Nanobody mutations against an SCP2 domain protein

The target, an SCP2 domain-containing protein from Halobacillus yeomjeoni: MVDFVYDWVTQVNDRNDLLPIWRERNLDLVLQTEHQSVNVAIDHSGVSLRPSQKDEAIFLKAPEDIIEELLRGEKKLTSISSNNCHIEGAYNHILFVESLLFLSSK

The starting nanobody: QVQLQESGGGLVQAGESLRLSCAASGGTSSIYILGWFRQAPGKEREFVASILTRLGTPYAMDFVKGRFTISRDNSKNTLYLQMNSLKPEDTAVYYCAAQTYLGNPKTEERYDYWGQGTQVTVSS

Residues are numbered sequentially along each chain, without an antibody numbering scheme. All structures and effects on binding were computed, and none was measured by experiment.

The site had a helical side, comprising target Y6, D7, V9, T10, N13, D14 and N16, and a strand running from V47 to R50, flanked by loop residues H44, S45 and P51. In the starting model, the nanobody's CDR1 and CDR2 faced the helical side, while CDR3 reached across both helix and strand. Each trial mutated the incumbent, the best design up to that point, and was compared with it.

In trial 1, with Y59F, predicted binding suffered. Binder Y59, in CDR2, had packed against target D14, and the variant could not be placed on the target with confidence. Phenylalanine keeps the ring but drops the hydroxyl, so a wholly nonpolar side chain may have been a poor neighbor for the carboxylate.

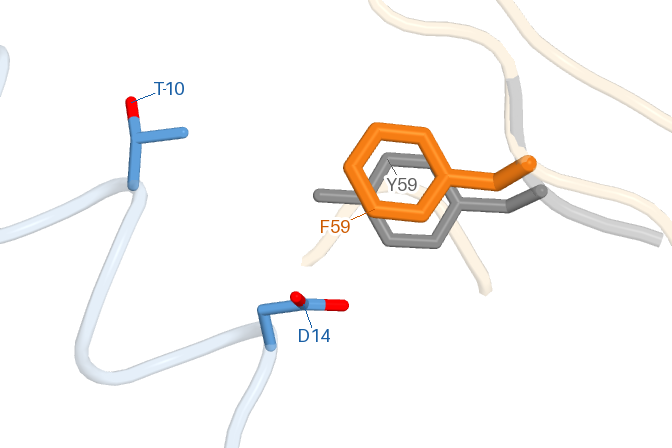
Y59F near target T10 and D14, with the old side chain in gray, the new one in orange and target residues in blue. The close-ups each come from a single predicted structure, whose polar contacts are dashed; a bond that most other predictions lack is treated as absent in the text.

The Y32I and P105I variant of trial 2 was predicted to be a much weaker binder than the incumbent. Binder Y32, in CDR1, had rested on target Y6, while P105, in CDR3, only grazed target N13. No reliable complex emerged. The pair removed both an aromatic contact and a proline's restraint on the loop, and either could have mattered.

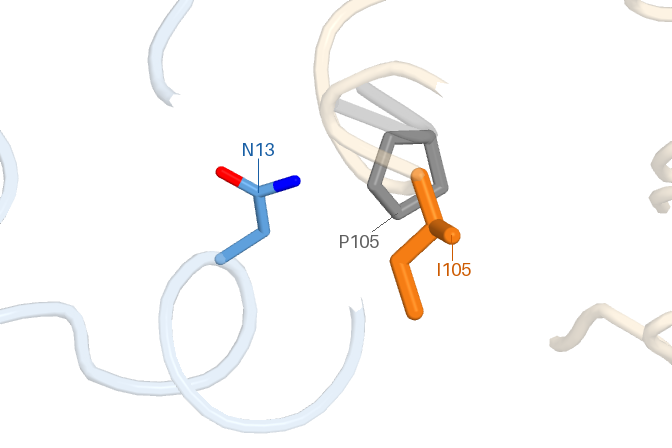
P105I beside target N13.

Taken together, Y32R and L102W in trial 3 appeared to disfavor predicted binding strongly. Binder L102 had lain against target Y6, V9, T10 and L49, with its backbone hydrogen-bonded to that of L49. The variant's placement was uncertain. Tryptophan may have been too large for this patch between helix and strand, but the simultaneous replacement of Y32 on target Y6 prevented a clean assignment.

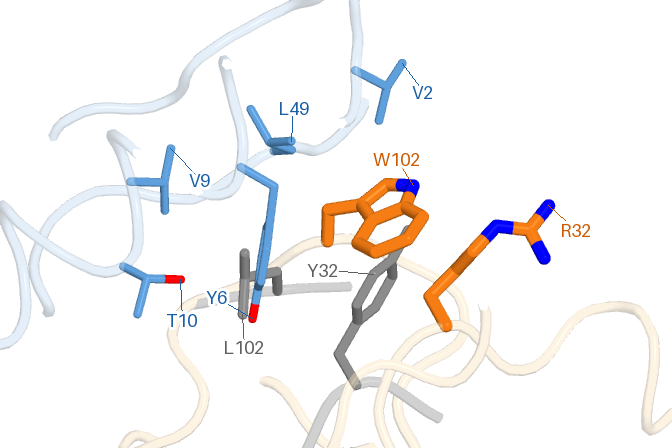
L102W and Y32R with target V2, Y6, V9, T10 and L49.

With R54Y and Y101F in trial 4, computed binding suffered badly. Binder R54, in CDR2, had formed a salt bridge with target D3 and packed on Y6, and Y101, in CDR3, had lain against target R50 and P51. The model gave no dependable arrangement for the variant. One mutation removed a positive charge and the other a hydroxyl, and their costs could not be separated.

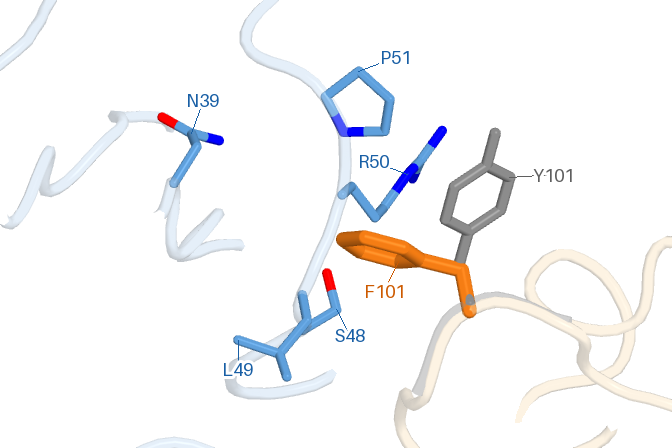
Y101F, laid onto the earlier design's pose, with target N39, S48, L49, R50 and P51.

The Y59H variant of trial 5, set against the incumbent, was a stronger binder in the prediction. Where tyrosine had simply packed against target D14, histidine formed a hydrogen bond to it. Alongside the phenylalanine result, this suggested that the aspartate was best served by a ring with a well-placed hydrogen-bond donor. Y59H was carried forward.

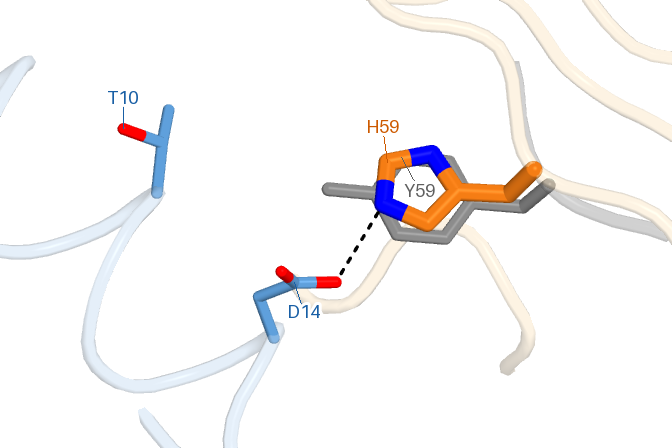
Y59H with target T10 and D14.

Taken on its own, G103R in trial 6 appeared to disfavor modelled binding heavily. Binder G103, in CDR3, had hydrogen-bonded through its backbone to target N13, and the arginine variant had no trustworthy docked position. With the main chain so close to the target, there was probably little room for a long, charged side chain.

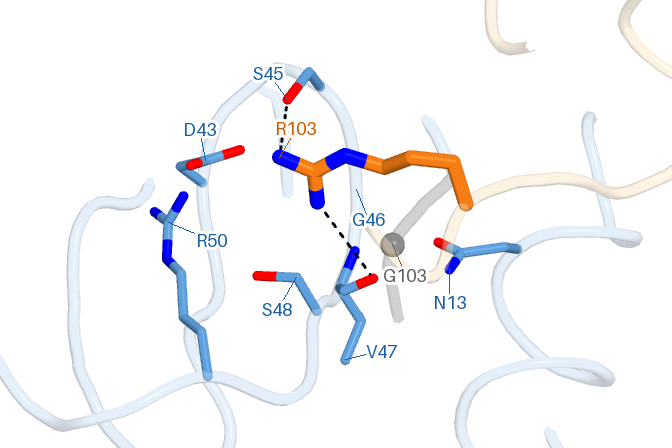
G103R with target N13, D43, S45, G46, V47, S48 and R50.

With G103A in trial 7, predicted binding again suffered severely. Adding just a methyl group to the residue that bonded to target N13 was enough to leave the complex uncertain. Arginine's charge and length were therefore unlikely to be the whole explanation. The position seemed to need glycine, either for close approach or for a backbone conformation that other residues adopt poorly.

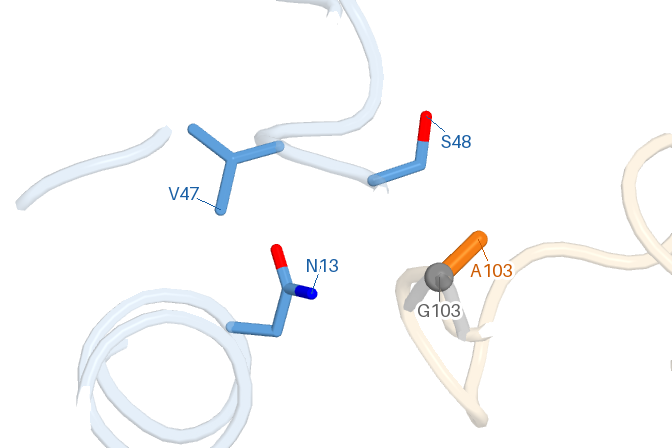
G103A with target N13, V47 and S48.

The Y101D variant of trial 8 was computed to be a far weaker binder. In the incumbent, binder Y101 covered target L49, R50 and P51, whereas the variant could not be docked convincingly. An aspartate near an arginine might look attractive, but it offers little surface for packing. I took this to mean that the broad ring was worth more here than a complementary charge.

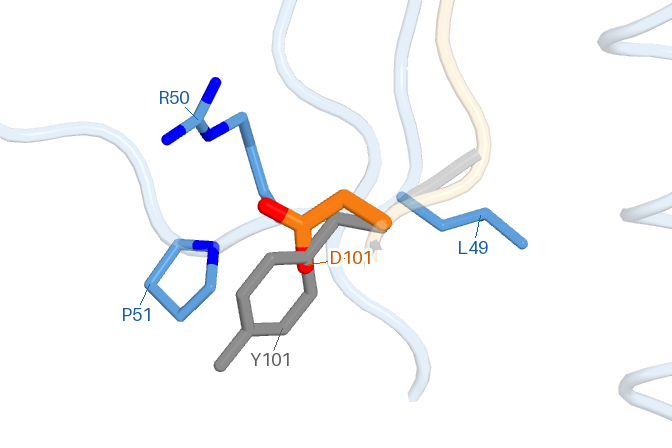
Y101D with target L49, R50 and P51.

As a pair, L102I and R110W in trial 9 appeared to disfavor predicted binding greatly, and no credible complex formed. Isoleucine moved the side-chain branch closer to the backbone at binder 102, where leucine had fitted against target Y6, V9, T10 and L49. Tryptophan removed the salt bridge from binder R110, in CDR3, to target D43, along with an unfavorable approach to target R50. Either mutation could have been responsible.

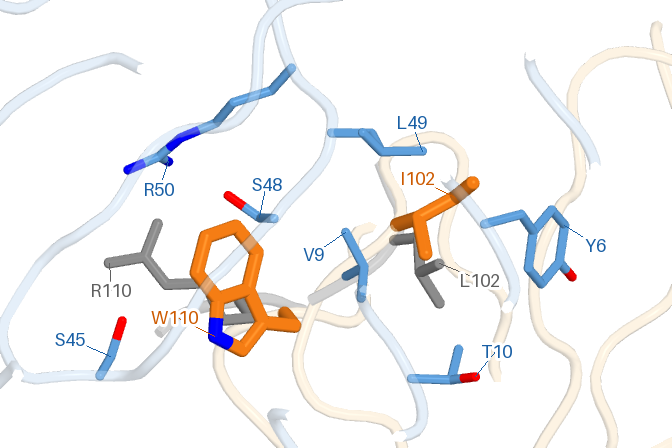
L102I and R110W with target Y6, V9, T10, S45, S48, L49 and R50.

With T107L in trial 10, modelled binding suffered sharply. Binder T107, in CDR3, had packed against target S45, and the leucine variant's position was left in doubt. Leucine is longer than threonine and lacks its branch next to the backbone, so it may have crowded the target loop or altered the shape of CDR3.

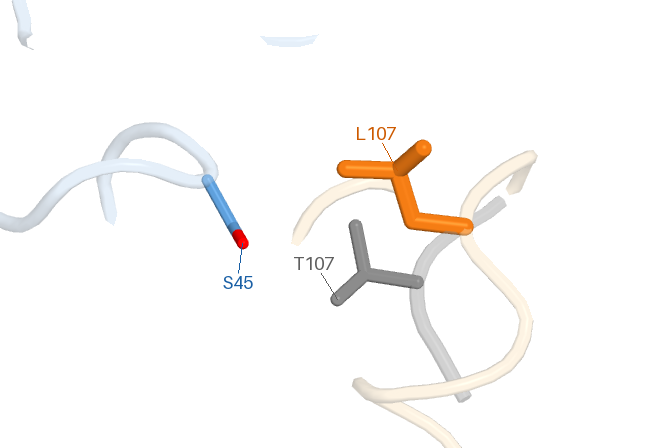
T107L beside target S45.

The L55K variant of trial 11 was predicted to be a much stronger binder than the incumbent. Binder L55, in CDR2, had packed on target Y6. Lysine kept that contact and added a salt bridge to the adjacent D7. Its hydrocarbon stem could do the leucine's job while its amino group reached the acid, which plausibly explained the gain. L55K joined Y59H in the incumbent.

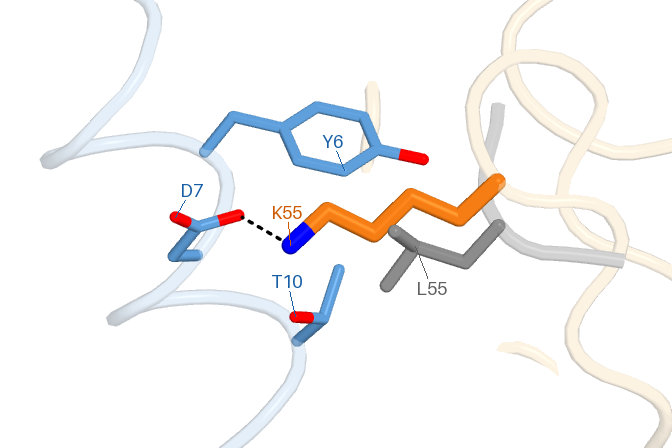
L55K with target Y6, D7 and T10.

In combination, L52V and G103F in trial 12 appeared to disfavor computed binding strongly. Binder L52, in CDR2, had packed on target T10, and G103 had made its backbone bond to N13; the variant yielded no reliable placement. Given the earlier glycine replacements, phenylalanine was a likely culprit, so little could be learned about shortening L52.

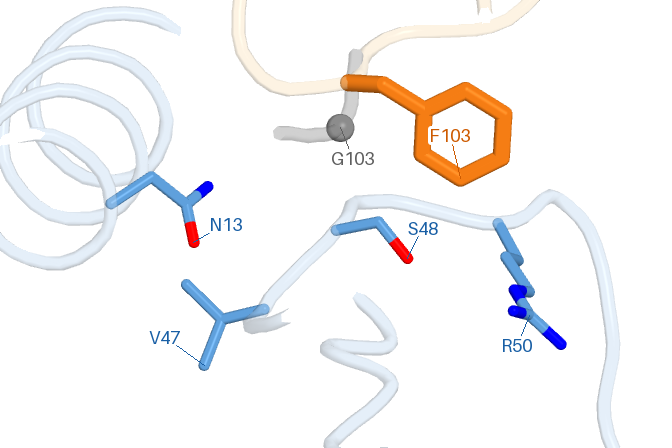
G103F with target N13, V47, S48 and R50.

With N104Q in trial 13, predicted binding suffered greatly. Binder N104, in CDR3, had packed on target N13 while hydrogen-bonding to the backbone of S45. Glutamine still packed on N13, but its hydrogen bond shifted to the backbone of N13 itself. One extra methylene thus seemed to cost a link between the target's helix and loop, despite leaving the amide chemistry unchanged.

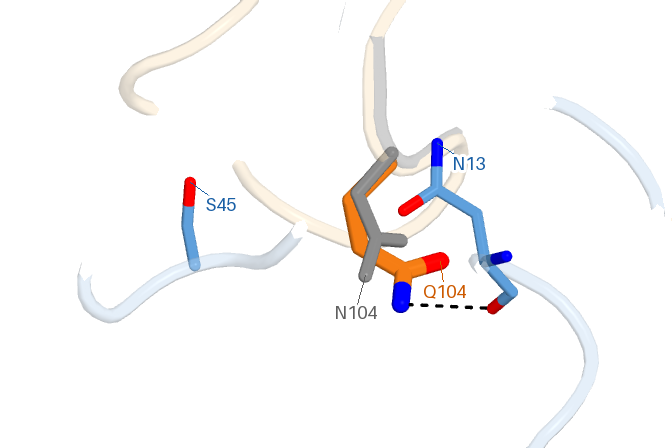
N104Q with target N13 and S45.

The R110Y variant of trial 14 was a far weaker binder by prediction. Tyrosine exchanged the arginine's salt bridge to target D43 for a hydrogen bond, packed on S45 and S48, and removed the like-charge approach to R50. Binder E109 also gained a hydrogen bond to target S45. These contacts looked reasonable and did not explain the size of the loss.

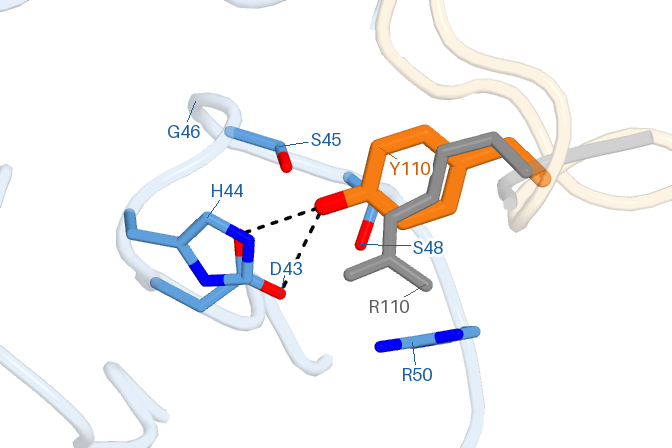
R110Y with target D43, H44, S45, G46, S48 and R50.

Taken together, Y32E and R110P in trial 15 appeared to favor predicted binding. Binder E32 only brushed target Y6, where tyrosine had packed, and P110 only brushed S45, giving up both the salt bridge to D43 and the repulsion from R50. Elsewhere in CDR3, K106 gained a hydrogen bond to target N16, and E109 packed on S45 as T107 eased away from it. Proline may have helped the loop settle differently, although neither mutation was tested alone. Both were carried forward, and the D43 salt bridge was evidently dispensable in this setting.

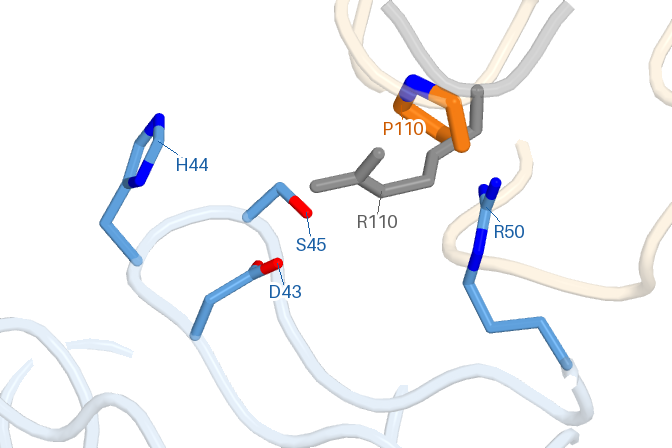
R110P with target D43, H44, S45 and R50.

With T107V in trial 16, predicted binding was essentially unaffected, and the incumbent stayed. Binder T107 now barely reached target S45, and valine packed against it without evident benefit. Valine closely matches threonine in shape, so size and branching may have mattered more than the hydroxyl. The comparison with leucine was imperfect, since that had been tried before the loop's contacts shifted.

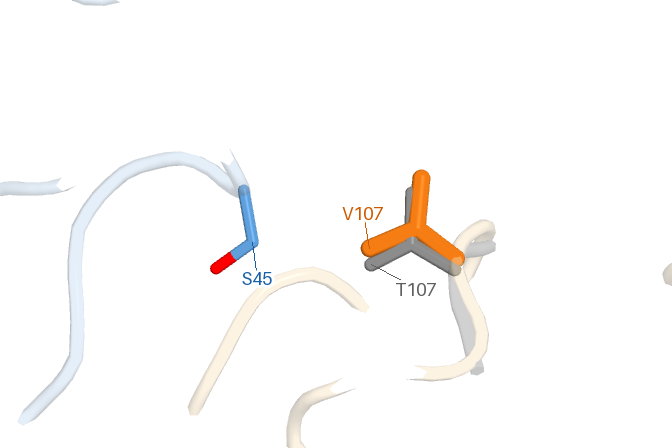
T107V beside target S45.

The P105S variant of trial 17 was computed to be a much weaker binder, with no dependable position on the target. Binder P105 had only skimmed target N13, so lost contact was an unlikely explanation. More probably, proline held CDR3 in a shape that presented the neighboring residues, a reading also consistent with the earlier variant containing P105I.

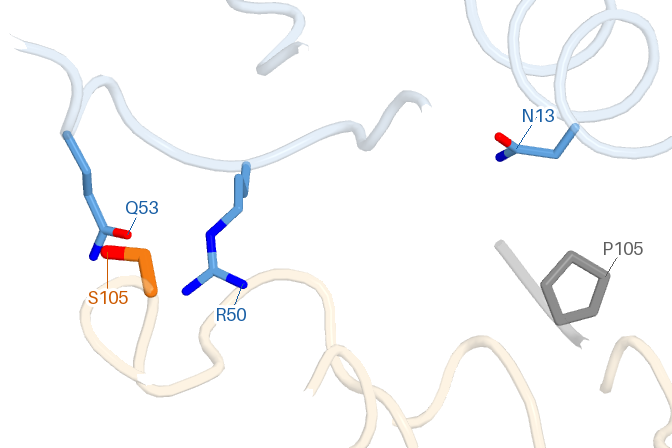
P105S, laid onto the earlier design's pose, with target N13, R50 and Q53.

Taken on its own, E32L in trial 18 appeared to disfavor modelled binding. Binder E32 had made marginal contact with target Y6, and leucine made no consistent contact with the target at all. So small a change in contact explained little, though a polar side chain may have suited this peripheral position better than an aliphatic one.

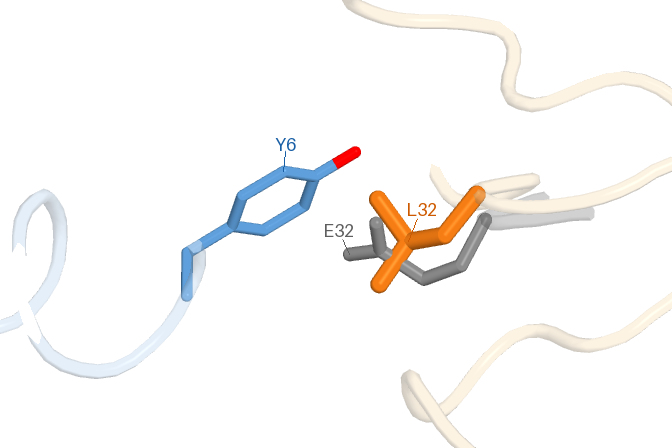
E32L near target Y6.

With T100L in trial 19, predicted binding was about the same. Neither threonine nor leucine at this CDR3 position kept steady contact with the target. The effects were indirect: the backbone of binder P110 gained a hydrogen bond to target R50, and binder D112 formed a salt bridge with the same arginine. These brought no clear advantage, and the mutation was not retained.

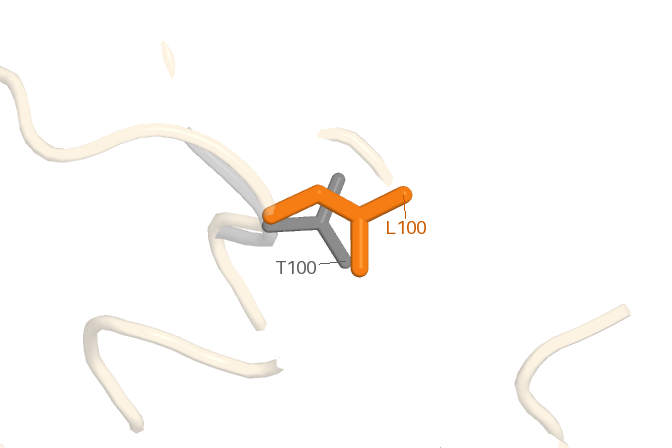
T100L, with no target residue close enough to be drawn.

The best design overall was the one from trial 15, carrying Y32E, L55K, Y59H and R110P. It had a confidently modelled interface and was predicted to bind far better than the starting nanobody.

Its sequence: QVQLQESGGGLVQAGESLRLSCAASGGTSSIEILGWFRQAPGKEREFVASILTRKGTPHAMDFVKGRFTISRDNSKNTLYLQMNSLKPEDTAVYYCAAQTYLGNPKTEEPYDYWGQGTQVTVSS

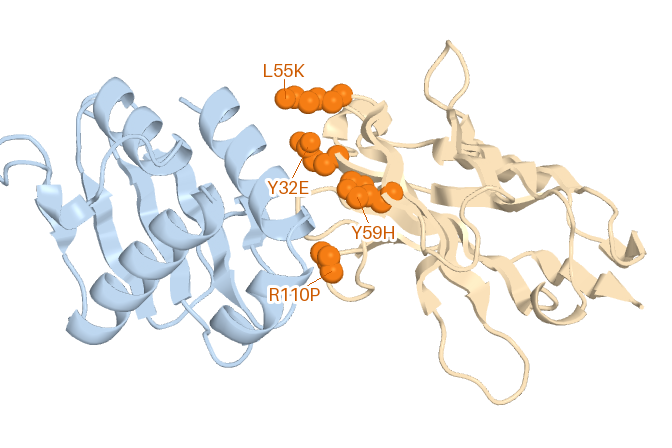
The whole final complex, with the target in pale blue, the binder in pale orange and the side chains that differ from the start as orange spheres.

On the target's helical side, the predictions favored side chains that answered the aspartates: lysine at binder 55, packing on Y6 and pairing with D7, and histidine at 59, hydrogen-bonding to D14. Binder L52 and R54 supplied packing on target T10 and Y6, though neither was varied alone.

Across helix and strand, they favored keeping binder residues 101 to 105 intact. That meant an aromatic ring at 101 over target R50 and P51, glycine at 103 against N13, the short amide of N104 reaching the S45 backbone, and proline at 105. L102 sat centrally on target Y6, V9, T10 and L49, although its replacements were tested only in pairs. At the edges, binder K106 met target N16 and E109 met H44 and S45, in a design where E32 and P110 had been favored jointly.

The predictions argued against any side chain at binder 103, aspartate at 101, a longer amide at 104, serine at 105, phenylalanine at 59, leucine at 32 or 107, and aromatic residues at 110. The clearest predicted gains came from adding a polar partner for an acid on the target helix while leaving the center of CDR3 undisturbed.